# Nanobody substitutions against a bacterial TROVE domain-containing protein

Target sequence: MLNAYGFEGPVWDAAKKQATNALVEVARRRGRIAYSELVAQITALSLEPHDPRLFHLLGEISSEEDAAGRGMLTAIVVHKFGDMQPGPGFFELAKSRGRNTKDMLACWIAEFNKVHDYWANKRAGT

Starting nanobody, numbered sequentially along its chain: QVQLVESGGGLVQPGGSLRLSCAASGSTLDFDEIGWYRQAPGEQRESVASMYRDGSTYYADSVKGRFTISRDNAKNTVALQMNSLKPEDTAVYYCHALDKIRGRLYNYWGQGTQVTVSS

Backbone model:
């Protein structure tokens, strides 16, 4: 059965797992990753860096991680050739999840640090 | 602690030029990012130009080809050369730095310098 984005559910779930695993590894080293680099880690389905379906995939990941108390994991996904910050979709999601986005840069920095603090400490505690 | 101090703002006619300077104290210019934001009345603060640790640069589309960011490590300053100024460039310009210290991001702001482009 196809999901709302035209993929079979197991394919979508596999892509989401691939993306999450890649992001966790980046977070453990307190890094950030470009949209194009993240897409290269997703082999279960074919997405382009600006595909709206990628933004939906990332939104699901961030919402699930935030609900689990781990922060909005996709705060570490950034533009490679722009301001090296997340796209507008991250801030729309952050606002919908109760973050204050009046100062967008402060919002991003707080979430970026939260994600890194969670996962870098987990590496030490594995 | 780290302080950023802007200078070079002022009143200029359309088509004119200004050069903004940002002096850093309490640290060298070894930030992850340093550059300029601006805020016009009633608007959000927007990125204008940035220089990254690897020497690469970013410019907002509205200023490409007119503004140039540069740095002078010996003077511990970053400059924004603003040419072909337009009324739409009227704003308070802020020096901004982003630095990663022991794995955490921190940002630093100057107090801002007014740029007014008016006939």
């Amino acid at each position: 059965m196809l999901n709302a984005y035209g993929f079979e559910g197991p394919v979508w779930d596999a892509a989401k797992k691939q993306a999450t695993n890649a992001l966790v590894e980046v977070a453990r080293r307190r890094g950030r990753i470009a949209y194009s680099e993240l897409v290269a880690q997703i082999t279960a389905l074919s997405l382009e860096p600006h595909d709206p379906r990628l933004f939906h995939l990332l939104g699901e990941i961030s919402s699930e991680e935030d609900a689990a108390g781990r922060g909005m994991l996709t705060a570490i996904v950034v533009h490679k050739f722009g301001d090296m910050q997340p796209g507008p979709g991250f801030f729309e999601l952050a606002k919908s999840r109760g973050r204050n986005t009046k100062d967008m840069l402060a919002c991003w920095i707080a979430e970026f640090n939260k994600v890194h603090d969670y996962w870098a400490n987990k590496r030490a505690g594995t | 602690q780290v302080q950023l101090v802007e200078s070079g703002g002022g009143l200029v006619q359309p088509g004119g030029s200004l050069r903004l300077s940002c002096a850093a104290s309490g640290s060298t210019l070894d930030f992850d990012e340093i550059g300029w934001y601006r805020q016009a009345p009633g608007e959000q603060r927007e990125s204008v130009a940035s220089m990254y640790r690897d020497g690469s640069t970013y410019y907002a589309d509205s200023v490409k080809g007119r503004f140039t960011i540069s740095r002078d490590n010996a003077k511990n300053t970053v400059a924004l050369q603003m040419n072909s100024l337009k009324p739409e460039d009227t704003a308070v310009y802020y020096c901004h730095a982003l630095d990663k210290i022991r794995g955490r991001l921190y940002n630093y702001w100057g107090q801002g310098t007014q740029v007014t482009v008016s006939s």

All structures and binding outcomes described here were computational predictions, and none was measured.

## Round 1

The CDR3 substitution p.Arg102Lys left predicted affinity essentially unchanged and was not kept. Arginine had made no steady contact, and lysine only grazed target Arg30, so exchanging these positive side chains altered little.

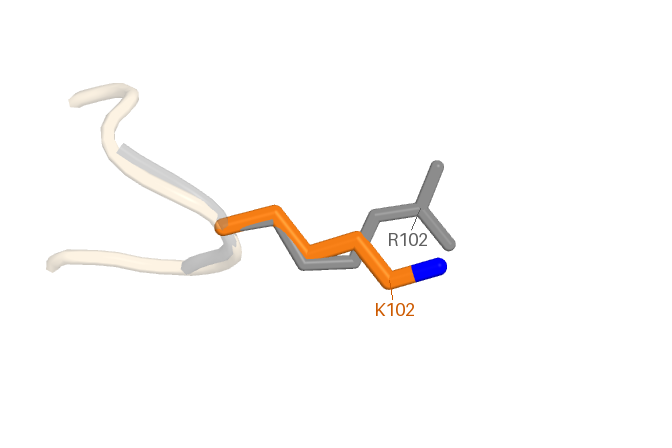
Binder p.Arg102Lys, with the old side chain gray and the new one orange; target residues, blue in the close-ups, are too distant to appear here. Only one of the repeated predictions is pictured each time, with dashes for its possible hydrogen bonds; only those that persist from model to model count as bonds in the text.

## Round 2

Together, p.Tyr58Phe in CDR2 and p.Leu98Ser in CDR3 gave a far poorer predicted binder, which was discarded. Tyr58 had rested against target Gly82, and Leu98 against target Ile109, but the variant could not be placed reliably. Small, polar serine may have sacrificed a hydrophobic contact, although the two effects were not separated.

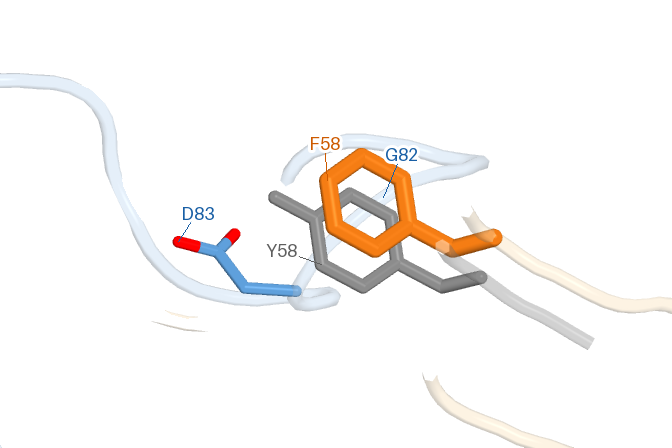
Binder p.Tyr58Phe near target Gly82 and Asp83.

## Round 3

With p.Leu105Trp in CDR3, predicted affinity fell sharply, so leucine stayed. It had packed against target Trp108 and Phe112 while its backbone hydrogen-bonded to target Asn113. The variant had no dependable binding pose, suggesting that the indole ring was too bulky for this aromatic patch.

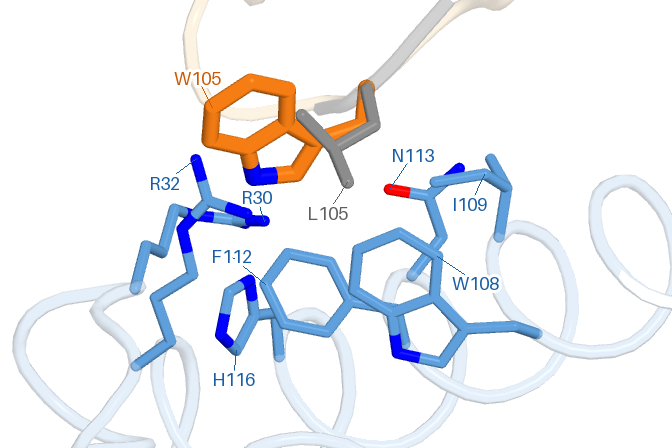
Binder p.Leu105Trp amid target Trp108, Ile109, Phe112 and Asn113.

## Round 4

The CDR3 charge reversal p.Lys100Glu produced a far better predicted binder, which became the working design. Lysine had hydrogen-bonded to the backbone of target Arg30; glutamate instead formed a salt bridge with target Arg32, as did binder Asp32. Replacing a positive charge beside these arginines with a partner for one of them probably explained the gain.

Elsewhere, binder Tyr37 lost its hydrogen bond to target Gln85. Binder Tyr52 traded a hydrogen bond to target Gly82 and contact with Met84 for packing against Gly82 and Asp83.

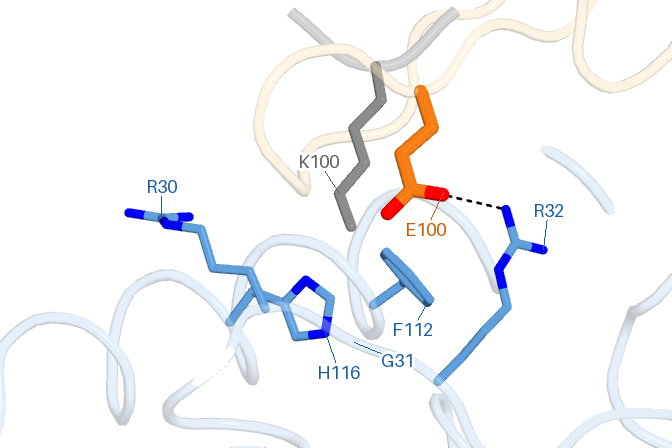
Binder p.Lys100Glu beside target Arg30 and Arg32.

## Round 5

The CDR3 pair p.Arg104Asp and p.Leu105Val greatly impaired predicted binding and was dropped. Arg104 had packed against target Asn113 and formed a salt bridge with Asp117, while binder Leu105 covered target Trp108, Ile109 and Phe112. No convincing pose remained. Aspartate might have repelled target Asp117, and the shorter valine might have underfilled the patch.

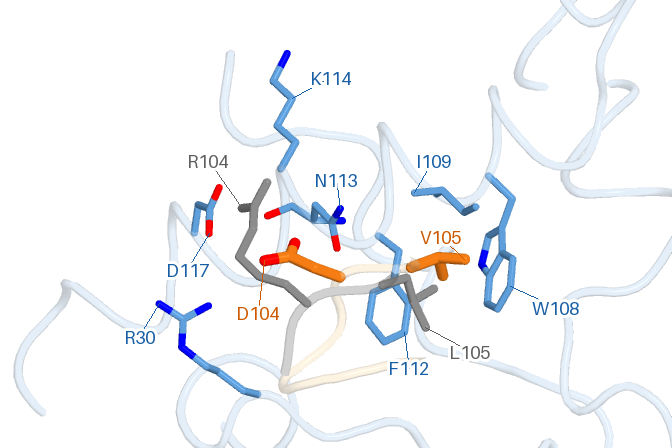
Binder p.Arg104Asp and p.Leu105Val, laid onto the earlier pose, near target Trp108, Phe112 and Asp117.

## Round 6

A variant carrying p.Tyr52Phe in CDR2 and p.Leu98Gln in CDR3 scored far below the working design in predicted binding and was set aside. Tyr52 had lain against target Gly82 and Asp83, and Leu98 against target Ile109; the new complex could not be modelled with confidence. As in round 2, a polar replacement for Leu98 was a plausible cause, but the missing tyrosine hydroxyl could also have mattered.

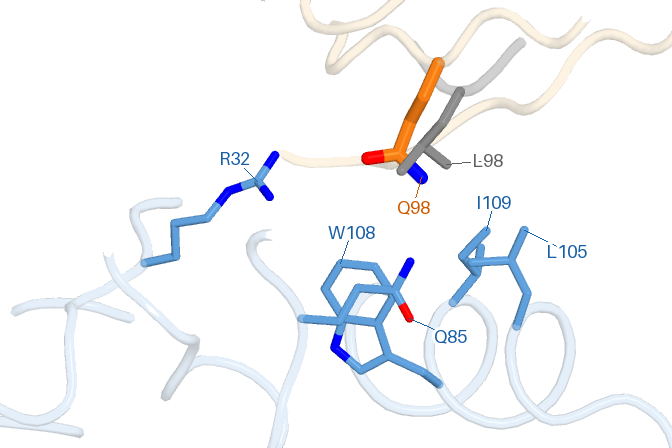
Binder p.Leu98Gln near target Leu105, Trp108 and Ile109.

## Round 7

Predicted affinity rose with p.Arg53Lys in CDR2 and p.Asn107Gln in CDR3, and both entered the working design. Neither residue at binder position 53 made steady contact. Asn107 had touched target Leu105 and Ile109, whereas glutamine retained only Ile109. Framework Gln44 gained packing against target Lys102, but these small shifts did not clearly explain the improvement.

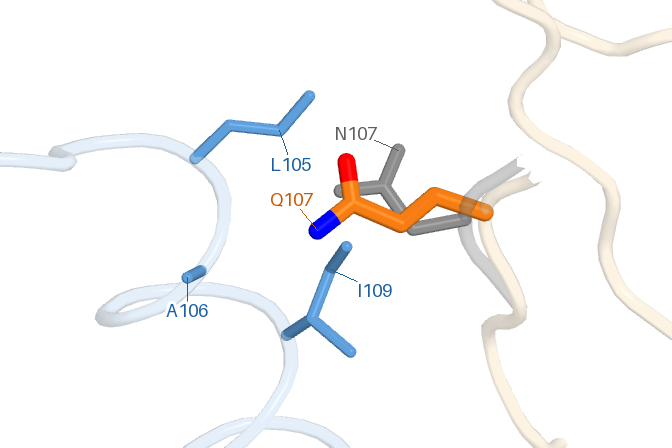
Binder p.Asn107Gln near target Leu105, Ala106 and Ile109.

## Round 8

Combining p.Arg104Asn and p.Leu105Phe lowered predicted affinity steeply, and neither was retained. Asn104 hydrogen-bonded to target Arg30, His116 and Asp117, but lacked arginine's salt bridge to Asp117. Phe105 preserved leucine's contacts, and binder Gln107 reached target Leu105. More contacts thus did not mean a better design: the lost charge pair, the larger ring, or both may have outweighed them.

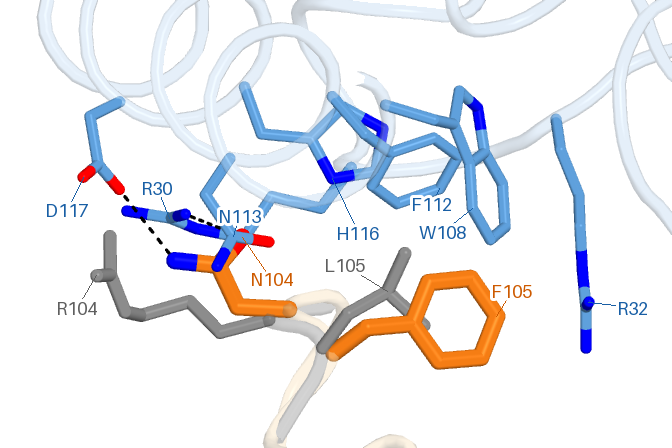
Binder p.Arg104Asn and p.Leu105Phe near target Trp108, Phe112, His116 and Asp117.

## Round 9

The substitution p.Glu100Tyr made no appreciable difference to predicted binding, so glutamate remained. Tyrosine gave up the salt bridge to target Arg32 but packed against Arg32 and Phe112 and hydrogen-bonded to the Arg30 backbone. Binder Leu98 also reached target Trp108, while binder Arg104 came near the like-charged target Arg30. The new contacts apparently compensated, implying that position 100 did not strictly need a negative charge.

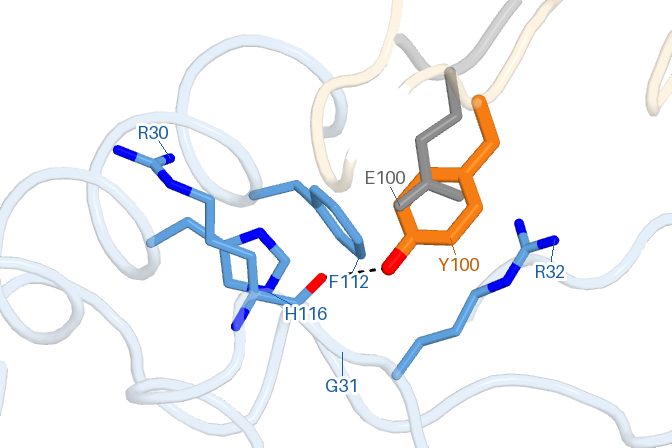
Binder p.Glu100Tyr beside target Arg30, Arg32 and Phe112.

## Round 10

Introducing p.Thr28Ile in CDR1 and p.Tyr58Gly in CDR2 improved predicted binding, and both were carried forward. Neither position held a steady target contact before or after. However, binder Lys53 now packed against target Met84, and binder Gln107 against target Leu105. The benefit may have been indirect, through loop positioning, and could not be assigned to either substitution.

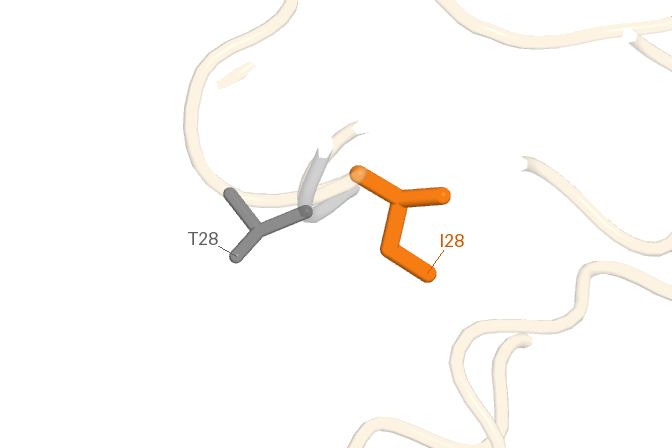
Binder p.Thr28Ile, with the old binder laid onto the new pose and no target residue close enough to draw.

## Round 11

On its own, p.Tyr52Lys gave a much poorer predicted binder and was rejected. Tyrosine had packed against target Gly82 and Asp83, whereas lysine lay against Met84. Binder Lys53 lost its own contact with target Met84, and binder Asp54 lost a hydrogen bond to the target Gly82 backbone. Tyrosine therefore seemed to seat CDR2 against this target loop in a way flexible lysine could not.

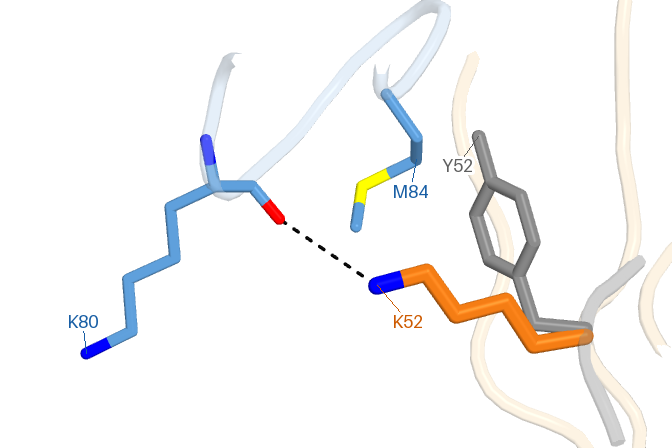
Binder p.Tyr52Lys near target Lys80 and Met84, with the old binder laid onto the new pose.

## Round 12

The reversions p.Glu100Lys and p.Gln107Asn caused a large fall in predicted affinity and were not adopted. Lys100 touched target Phe112 and hydrogen-bonded to the Arg30 backbone, but replaced the salt bridge with a like charge near Arg32. Asn107 kept contact with target Ile109 but not Leu105. Binder Lys53 also left target Met84, and binder Gly103 lost its backbone hydrogen bond to target His116. Given round 4, charge repulsion was the likelier main cause.

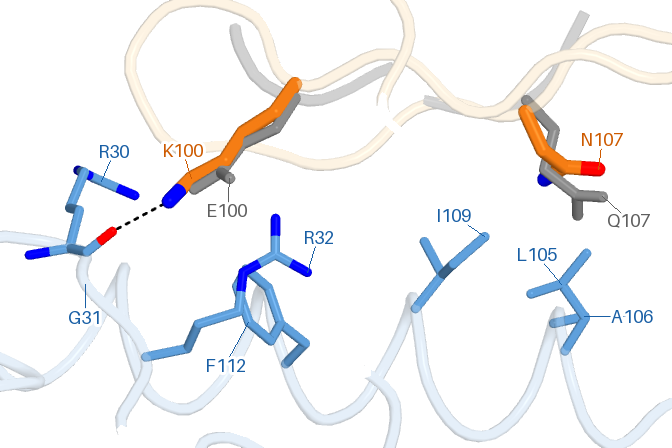
Binder p.Glu100Lys and p.Gln107Asn near target Arg32, Leu105 and Ile109.

## Round 13

With p.Arg102Gly, predicted affinity held about level, and the working design was unchanged. Arginine had only brushed target Arg30, while glycine hydrogen-bonded to it through the backbone. As in round 1, this side chain appeared to contribute little.

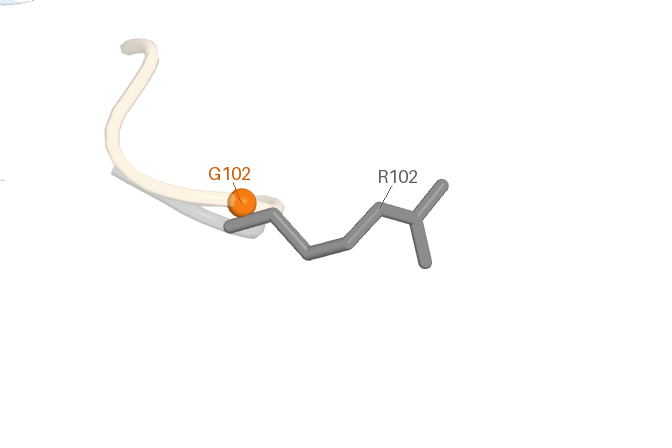
Binder p.Arg102Gly, with no target residue near enough to be shown.

## Round 14

The pair p.Asp32Glu in CDR1 and p.Gly103Tyr in CDR3 impaired predicted binding and was abandoned. Binder Glu32 maintained the salt bridge to target Arg32. Tyr103 kept the backbone hydrogen bond to target His116 and added packing against Arg30. Yet binder Lys53 and Gln107 lost contact with target Met84 and Leu105, respectively, so either larger side chain may have shifted the fit.

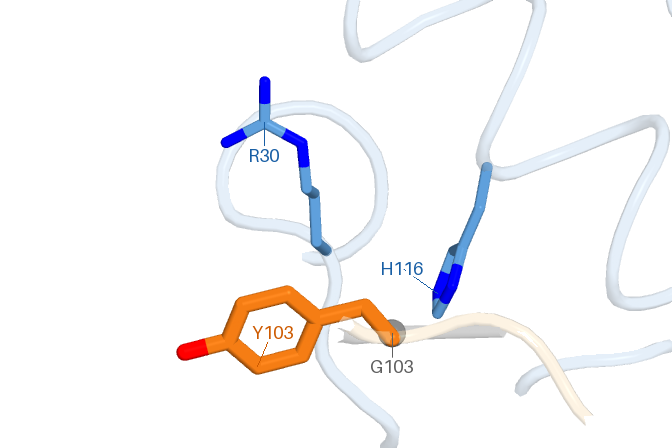
Binder p.Gly103Tyr beside target Arg30 and His116.

## Round 15

Predicted affinity declined with p.Glu100Ile and p.Gly103Asp, and neither was kept. Isoleucine scarcely reached target Arg32, offering neither glutamate's salt bridge nor tyrosine's packing. Asp103 packed against target Arg30, and its backbone hydrogen bond went there instead of to His116. Binder Leu98 moved from target Ile109 to Leu105. Weaker engagement of target Arg32 or the loss of glycine's flexibility could each have contributed.

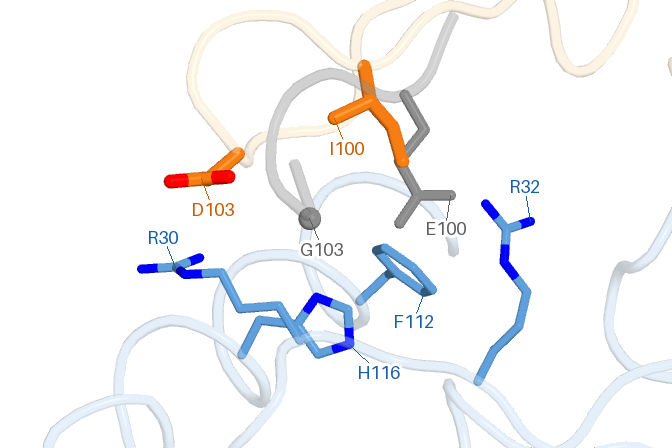
Binder p.Glu100Ile and p.Gly103Asp near target Arg30, Arg32 and His116.

## Round 16

The reversion p.Lys53Arg yielded a comparable predicted binder, so lysine stayed. Lysine had packed against target Met84, which arginine only skimmed. That contact thus seemed minor, hinting that the gain in round 7 owed more to p.Asn107Gln.

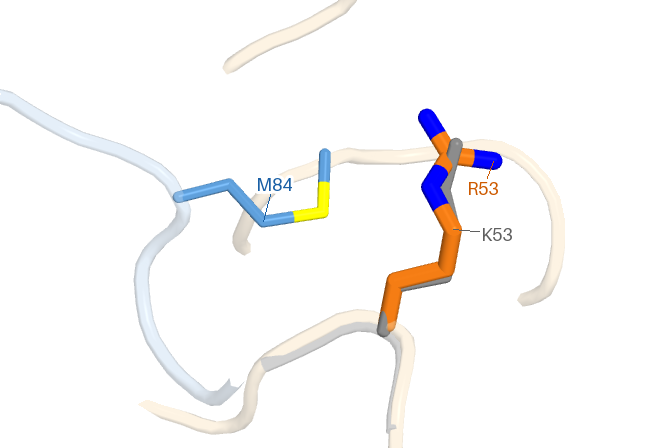
Binder p.Lys53Arg beside target Met84.

## The resulting design and the target's preferences

The best design came from round 10 and carried p.Thr28Ile, p.Arg53Lys, p.Tyr58Gly, p.Lys100Glu and p.Asn107Gln. It was a far better predicted binder than the starting nanobody, with a confidently modelled interface.

Final sequence: QVQLVESGGGLVQPGGSLRLSCAASGSILDFDEIGWYRQAPGEQRESVASMYKDGSTGYADSVKGRFTISRDNAKNTVALQMNSLKPEDTAVYYCHALDEIRGRLYQYWGQGTQVTVSS

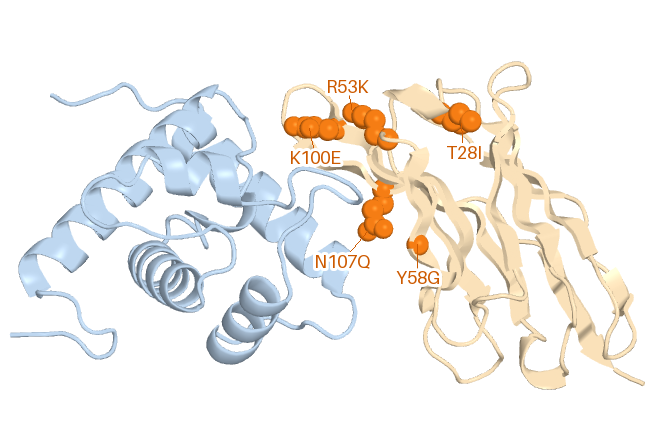
The final complex, with the target pale blue, the binder pale orange and side chains differing from the start shown as orange spheres.

The predictions favored acidic partners for target Arg32, supplied by binder Asp32 and Glu100. Tyrosine served about equally at position 100, but lysine was strongly disfavored.

Along the target helix, they favored binder Leu105 against Trp108, Ile109 and Phe112, binder Leu98 and Gln107 against Ile109, and binder Arg104 paired with Asp117. Binder Gly103 added a backbone hydrogen bond to target His116. At the target's Gly82 to Met84 loop, they favored binder Tyr52, flanked by Lys53 and Asp54. Binder position 102 tolerated change, and position 58 needed no aromatic ring in the later designs.

The clearest things to avoid were tryptophan at binder position 105 and lysine at 52 or 100. Polar residues at 98, loss of Arg104, other replacements for Leu105 and side chains at 103 also accompanied poorer predicted binding, although each was tested only alongside another substitution.